Student: The target is a ribosomal subunit interface protein from Cellvibrionaceae, possibly just one domain of it: MQINLSGHHVEVTEALRQCVHAKLSKVFSHNPSLSSISVVLNVEPKQQSVEMITQFMGTQVAIRAVAQDLYEAIPSAAKKLEAALKHRKGQVKSHGNTRVSDNITDGLSVAANVSDEEVNNVA

The starting minibinder is: SERRRVLKELERLLGRLESLMEEDDEDFIRAFFAAQAEESSNERIKRFFEKYLRRLERARGDKEKRQEILEEAARELREMIRRARAAAQ

Structure prediction before any mutation:
Amino acid sequence: MQINLSGHHVEVTEALRQCVHAKLSKVFSHNPSLSSISVVLNVEPKQQSVEMITQFMGTQVAIRAVAQDLYEAIPSAAKKLEAALKHRKGQVKSHGNTRVSDNITDGLSVAANVSDEEVNNVA
Amino acid sequence: SERRRVLKELERLLGRLESLMEEDDEDFIRAFFAAQAEESSNERIKRFFEKYLRRLERARGDKEKRQEILEEAARELREMIRRARAAAQ
């Protein structure tokens, strides 16, 4: 698993790299199909930002987090990335293999059980 | 001035440290302390983060002790800020 880390207006020290790796190692652990994540750190006078881009389930997923410093932006970016990957996972599941339980059951049993593999009252 | 710059840095670090008390990722917490120690040009701040990094390393896997260490670090940082404010007057 690979992290391509670069800085714009900031030197990427080993310690800064370790902060990024700590957060992204959890993202790789939760999403083992990932091969690499590209990370750009950006420092400007009023704000600092982190951009993360990866390929996941046949598409590019990209996020950006902004904060007052990178040590706040890095955790925020990792959280946003994991949420985006989860969302993509839900899209692929709906597109490629629609579960029939949402449409087969009486409408009453569907609302509470959405998003699982078997949706009717077993979801 | 250098004293005002150091004071602003201490205040920023206190805010970050207080946010870290809600952080569950101990690897990130240790990396943050290592980063501050590596990046600081102020020897007192550098030694502060090095001291607490060593204590965090010894407390690996112990969330209660980790939280105690972070609270102690915050108290010491507040004292450093108090002294720096008095000296800047």

How does it sit?

Tutor: Its first helix offers Arg12 and Arg16 to target Asp69, and loop residue Glu23 pairs with target Lys23. Its second helix lays Phe28, Ala31, Phe32 and Ala35 across two target helices, while Glu39 hydrogen-bonds to target Tyr71. All structures and binding effects here are computed, and however plausible, none is measured.

Student: What does p.Asp25Thr do in the binder's loop?

Tutor: It is predicted to weaken binding greatly. Asp25 only grazes target Ala22, Lys23 and Lys26, whereas threonine touches and hydrogen-bonds to that Lys23. Negative charge near the lysines may matter more than the added contact.

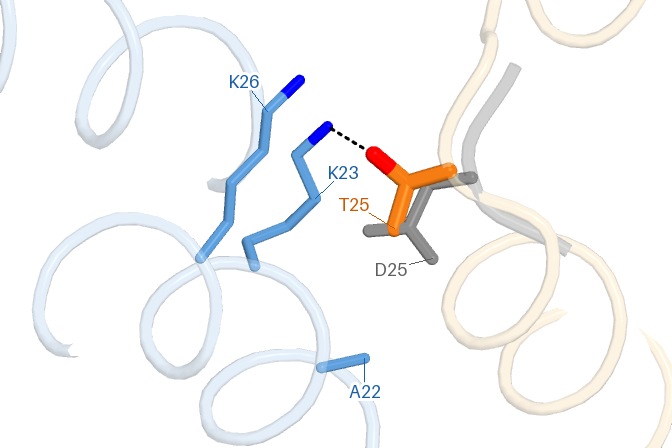
The p.Asp25Thr swap near target Ala22, Lys23 and Lys26, with the old side chain gray, the new orange and target residues blue. Throughout, dashed lines are the polar contacts of just the one model drawn; the discussion ignores those that don't recur across predictions.

Student: And p.Ser19Ala, in the first helix?

Tutor: The modelled interaction gets stronger, so this becomes the working design. Neither residue holds a steady contact, but binder Arg16 now meets target Tyr71, and binder Asp25 pairs with target Lys23. Alanine may help by stabilizing the helix.

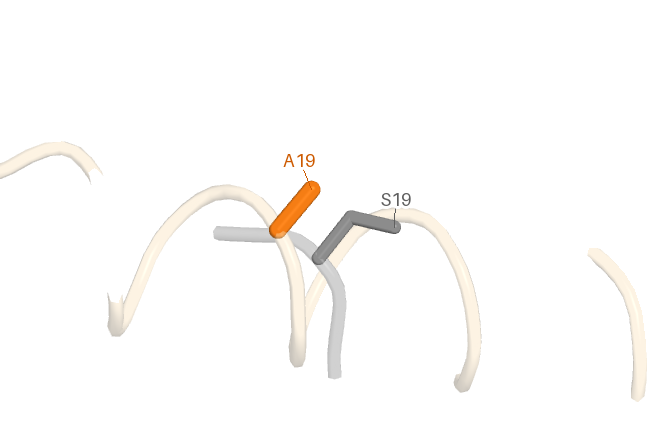
The p.Ser19Ala swap, with no target residue close enough to draw.

Student: What about p.Leu20Ile, p.Glu22Asp and p.Ala31Val together?

Tutor: This mutant outperforms in silico, and all three carry forward. Valine keeps alanine's contacts with target Gln18 and Cys19 and adds Ala22, plausibly filling spare room. Ile20 brushes target Pro75, and position 22 still has no partner. Binder Ala19 gains target Glu72, while the new Asp25 salt bridge disappears. No single swap can take the credit.

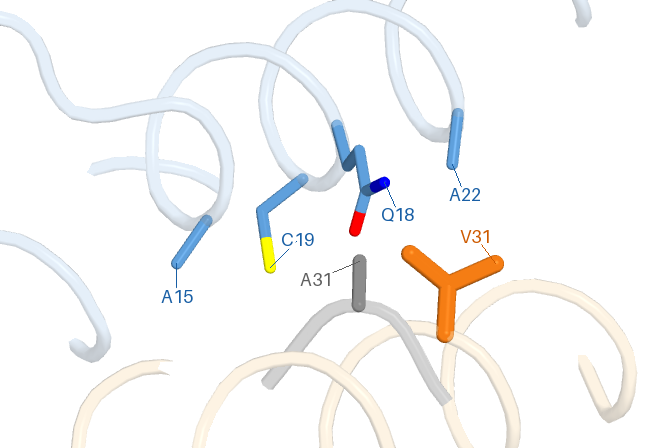
The p.Ala31Val swap beside target Ala15, Gln18, Cys19 and Ala22.

Student: How do p.Asp25Ser, p.Phe32Val and p.Glu39Leu fare?

Tutor: They are computed to be highly unfavorable, leaving no reliable placement. In the working design, Asp25 rests against target Lys26, Phe32 meets target Tyr71, and Glu39 hydrogen-bonds to target Thr13 and Tyr71. Two charges and an aromatic ring go at once, so the cause is unclear.

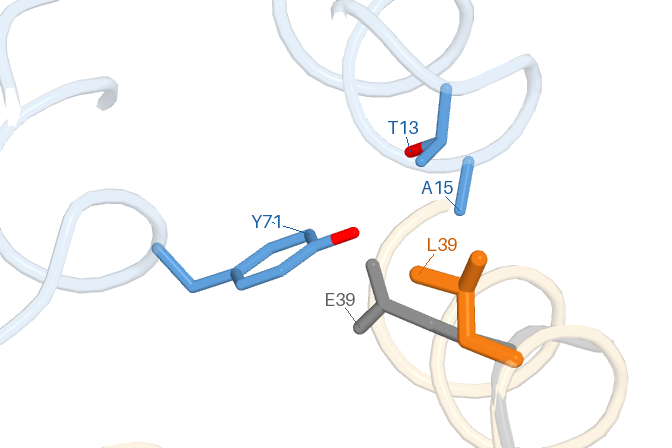
The p.Glu39Leu swap, overlaid on the earlier pose, by target Thr13, Ala15 and Tyr71.

Student: Suppose we make p.Arg16Asn, p.Glu23Trp and p.Val31Tyr.

Tutor: That mutant is far less likely to bind, by the model, and its position is uncertain. It gives up the residues bridging to target Asp69 and Lys23, and tyrosine may crowd valine's spot by target Cys19.

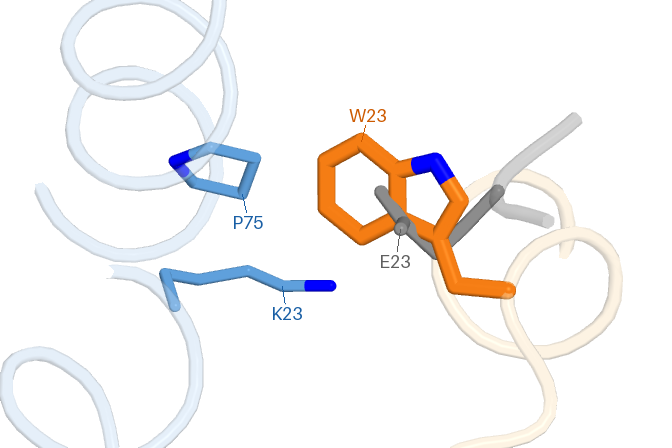
The p.Glu23Trp swap near target Lys23 and Pro75.

Student: What happens with p.Glu39Met alone?

Tutor: The modelled interaction gets much weaker, with no convincing pose. Methionine has similar reach but cannot reproduce glutamate's hydrogen bonds to target Thr13 and Tyr71. Leucine cannot either, which suggests those hydroxyls need a polar partner.

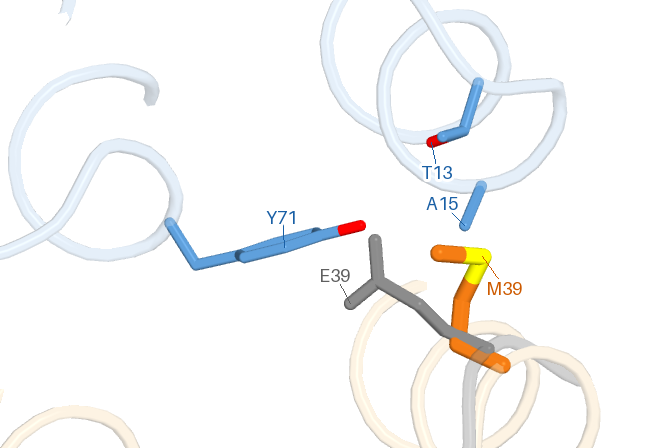
The p.Glu39Met swap, overlaid on the earlier pose, by target Thr13, Ala15 and Tyr71.

Student: And p.Phe32Asp?

Tutor: It underperforms badly in silico, and no dependable complex emerges. Phenylalanine lies against target Tyr71. Aspartate probably covers too little of that ring and would be costly to bury.

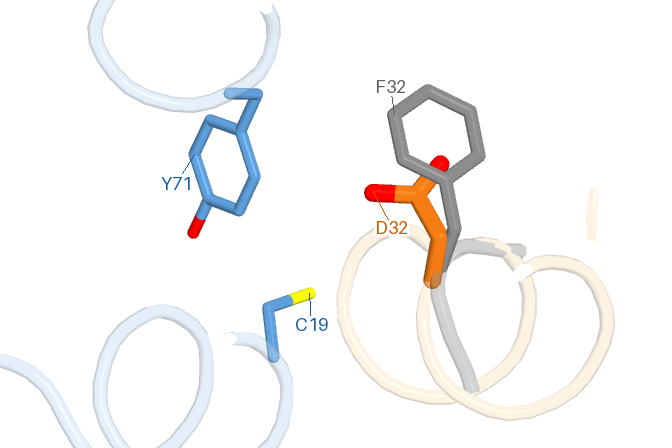
The p.Phe32Asp swap, overlaid on the earlier pose, near target Cys19 and Tyr71.

Student: How about p.Val31Ala, p.Ala34Gly and p.Ser41Lys?

Tutor: The combination is predicted to weaken binding. Ala31 keeps target Gln18 and Cys19 but loses Ala22. Binder positions 34 and 41 make no steady contact before or after, though glycine could loosen the second helix.

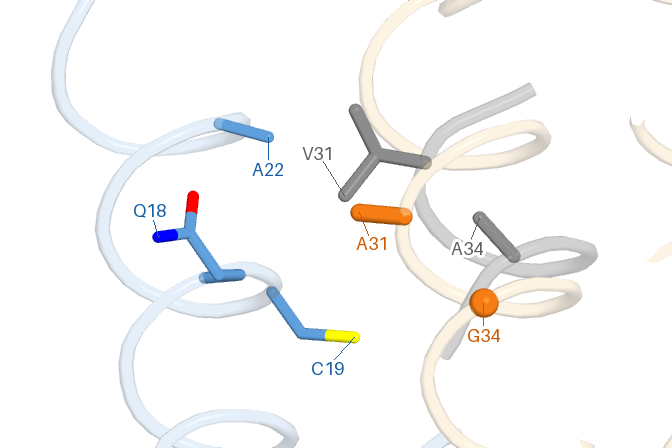
The p.Val31Ala and p.Ala34Gly swaps near target Gln18, Cys19 and Ala22.

Student: Where does p.Phe28Met lead?

Tutor: To a mutant far less likely to bind, by the model, with no trustworthy pose. Phe28 nestles among target Cys19, Lys23 and Pro75. Methionine is also hydrophobic, so the ring's shape and rigidity seem to matter.

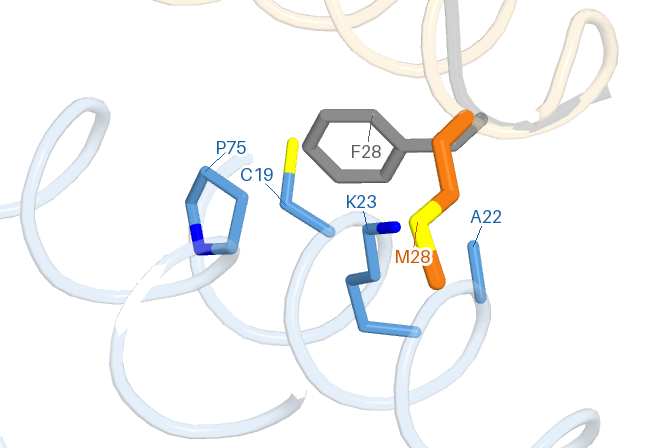
The p.Phe28Met swap, overlaid on the earlier pose, among target Cys19, Ala22, Lys23 and Pro75.

Student: What of p.Arg12Ser, p.Phe28Trp and p.Phe32Met?

Tutor: This set is computed to be strongly unfavorable. Trp28 and Met32 keep the phenylalanines' partners, but Ser12 only skims target Asp69, losing arginine's salt bridge. Binder Ala19 also loses target Glu72, and binder Val31 loses target Gln18. The missing charge and an altered fit could both contribute.

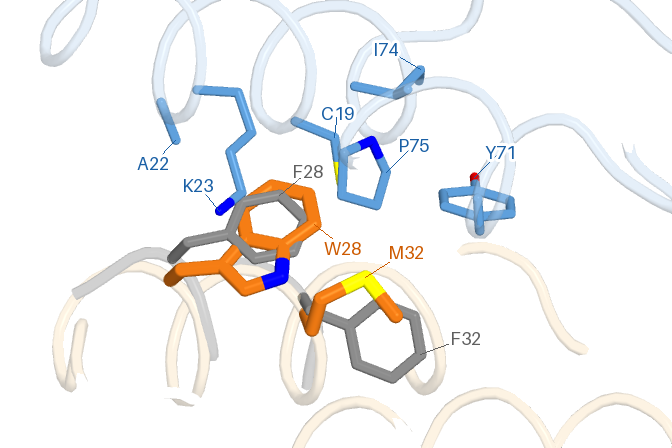
The p.Phe28Trp and p.Phe32Met swaps near target Cys19, Lys23, Tyr71 and Pro75.

Student: And p.Ala19Arg with p.Glu23Asp and p.Gln36Leu?

Tutor: The modelled interaction weakens sharply. Arg19 adds a salt bridge to target Glu72, Asp23 keeps the one to target Lys23, and binder Asp25 joins it. Leu36 loses glutamine's faint touch on target Tyr71. These contacts don't explain the drop.

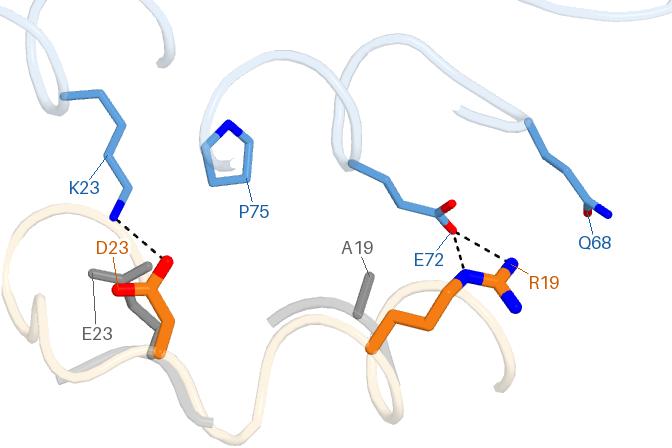
The p.Ala19Arg and p.Glu23Asp swaps near target Lys23, Gln68, Glu72 and Pro75.

Student: What comes of p.Met21Leu, p.Ala37Val and p.Ala87Leu?

Tutor: They are predicted to strengthen binding, and all join the working design. None of these positions, in the loop, second helix and fourth helix, steadily touches the target before or after. Yet binder Asp22 now pairs with target Lys79, and binder Glu38 meets target Ala15, perhaps through a shift in the binder's own packing.

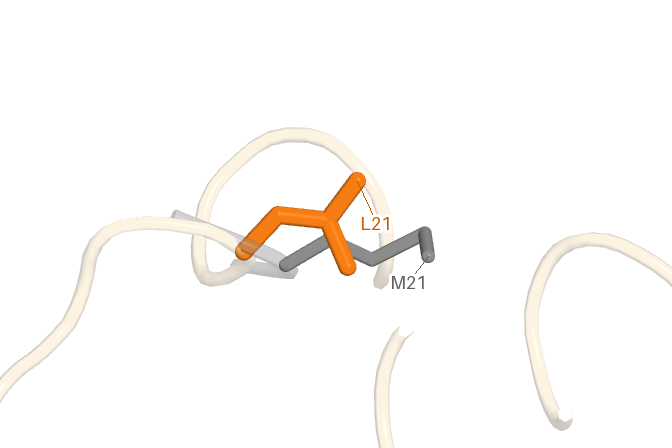
The p.Met21Leu swap, with no target residue near enough to show.

Student: Consider p.Asp27Pro, p.Val31Asn and p.Ala35Gln.

Tutor: By the model, the mutant is much less likely to bind, and it finds no clear placement. Proline removes the charge that pairs with target Lys26. Asn31 and Gln35 bring polar groups to where valine meets target Cys19 and alanine meets target Ala15 and Tyr71, possibly spoiling a close nonpolar fit.

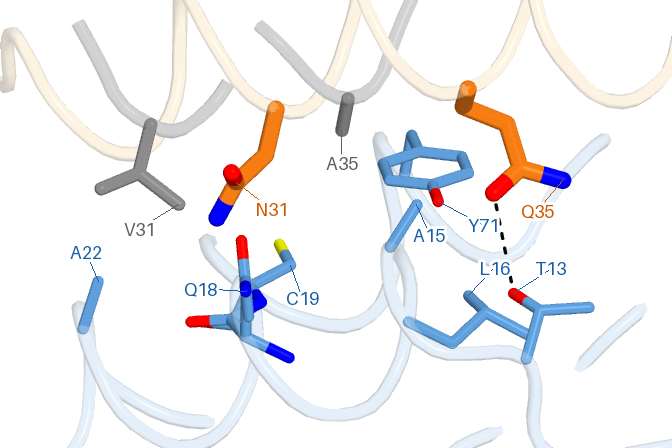
The p.Ala35Gln and p.Val31Asn swaps near target Ala15, Gln18, Cys19, Ala22 and Tyr71.

Student: What about p.Ala19Asn, p.Asp25Glu and p.Val31Phe?

Tutor: This mutant underperforms in silico. Asn19 adds a hydrogen bond to target Glu72, and Glu25 a salt bridge to target Lys26. However, Phe31 loses target Ala22, and the bridges from binder Arg12 and Asp22 vanish. The larger side chains may nudge the binder out of place.

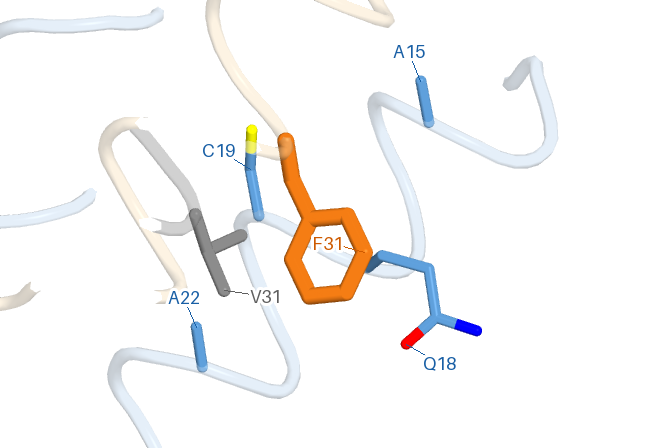
The p.Val31Phe swap beside target Ala15, Gln18, Cys19 and Ala22.

Student: And p.Asp22Tyr, p.Val31Met and p.Glu38Asp?

Tutor: Together they are computed to be very unfavorable. Tyr22 drops the bridge to target Lys79, Met31 retains only target Ala22, and the shorter Asp38 misses target Ala15. Binder Arg12 also leaves target Asp69. Binder Asp25 regains its bridge to target Lys23, apparently without compensating.

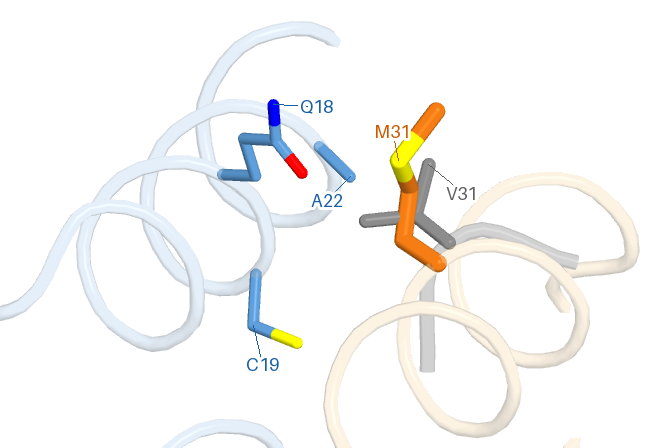
The p.Val31Met swap beside target Gln18, Cys19 and Ala22.

Student: What does p.Gln36Leu do by itself?

Tutor: It is predicted to weaken binding substantially. Leucine sits against target Tyr71, which glutamine only grazes, and binder Ile20 settles on target Pro75, while binder Glu38 loses target Ala15. The contacts offer no clear reason, but both mutants with Leu36 fall well behind.

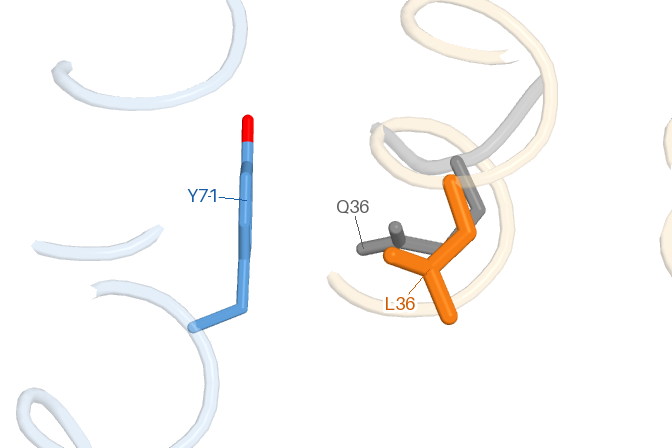
The p.Gln36Leu swap beside target Tyr71.

Student: And p.Arg12Asp?

Tutor: The modelled interaction becomes far weaker. Arginine's bridge to target Asp69 goes, and aspartate, which likely repels that residue, finds no partner. Binder Asp22 and Glu38 lose their contacts too. As with serine here, the positive charge seems to be missed.

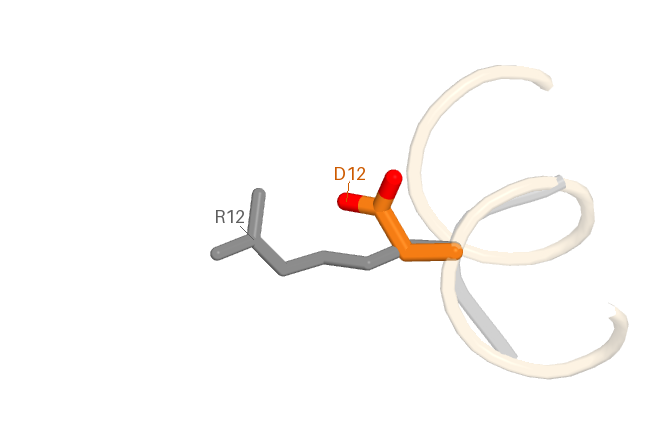
The p.Arg12Asp swap, with the old binder overlaid on the new pose and no target residue close enough to draw.

Student: Which design comes out best overall?

Tutor: The working design carrying p.Ser19Ala, p.Leu20Ile, p.Met21Leu, p.Glu22Asp, p.Ala31Val, p.Ala37Val and p.Ala87Leu. It far outperforms the start in silico, with a confidently predicted interface. Its sequence is: SERRRVLKELERLLGRLEAILDEDDEDFIRVFFAAQVEESSNERIKRFFEKYLRRLERARGDKEKRQEILEEAARELREMIRRARALAQ

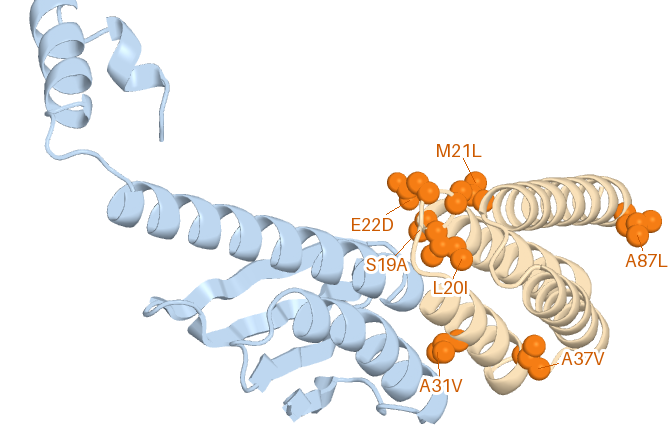
The final complex, with the target pale blue, the binder pale orange and side chains that differ from the start as orange spheres.

Student: So what does this target want from a binder?

Tutor: The predictions favor a closely fitted nonpolar center. That means Phe28 among target Cys19, Ala22, Lys23 and Pro75, Phe32 on target Tyr71, and compact Val31 and Ala35 beside them, though the evidence for those two comes from combined swaps. Around this center, they favor binder Arg12 and Arg16 facing target Asp69, acidic binder residues at 22, 23, 25 and 27 facing the target's lysines, and binder Glu39 hydrogen-bonding to target Thr13 and Tyr71. Alanine suits binder position 19.

They disfavor replacing either phenylalanine, removing the charge at binder positions 12, 25 or 39, or putting leucine at 36, and they hint against bulk at 31. An extra contact does not by itself make a better predicted binder.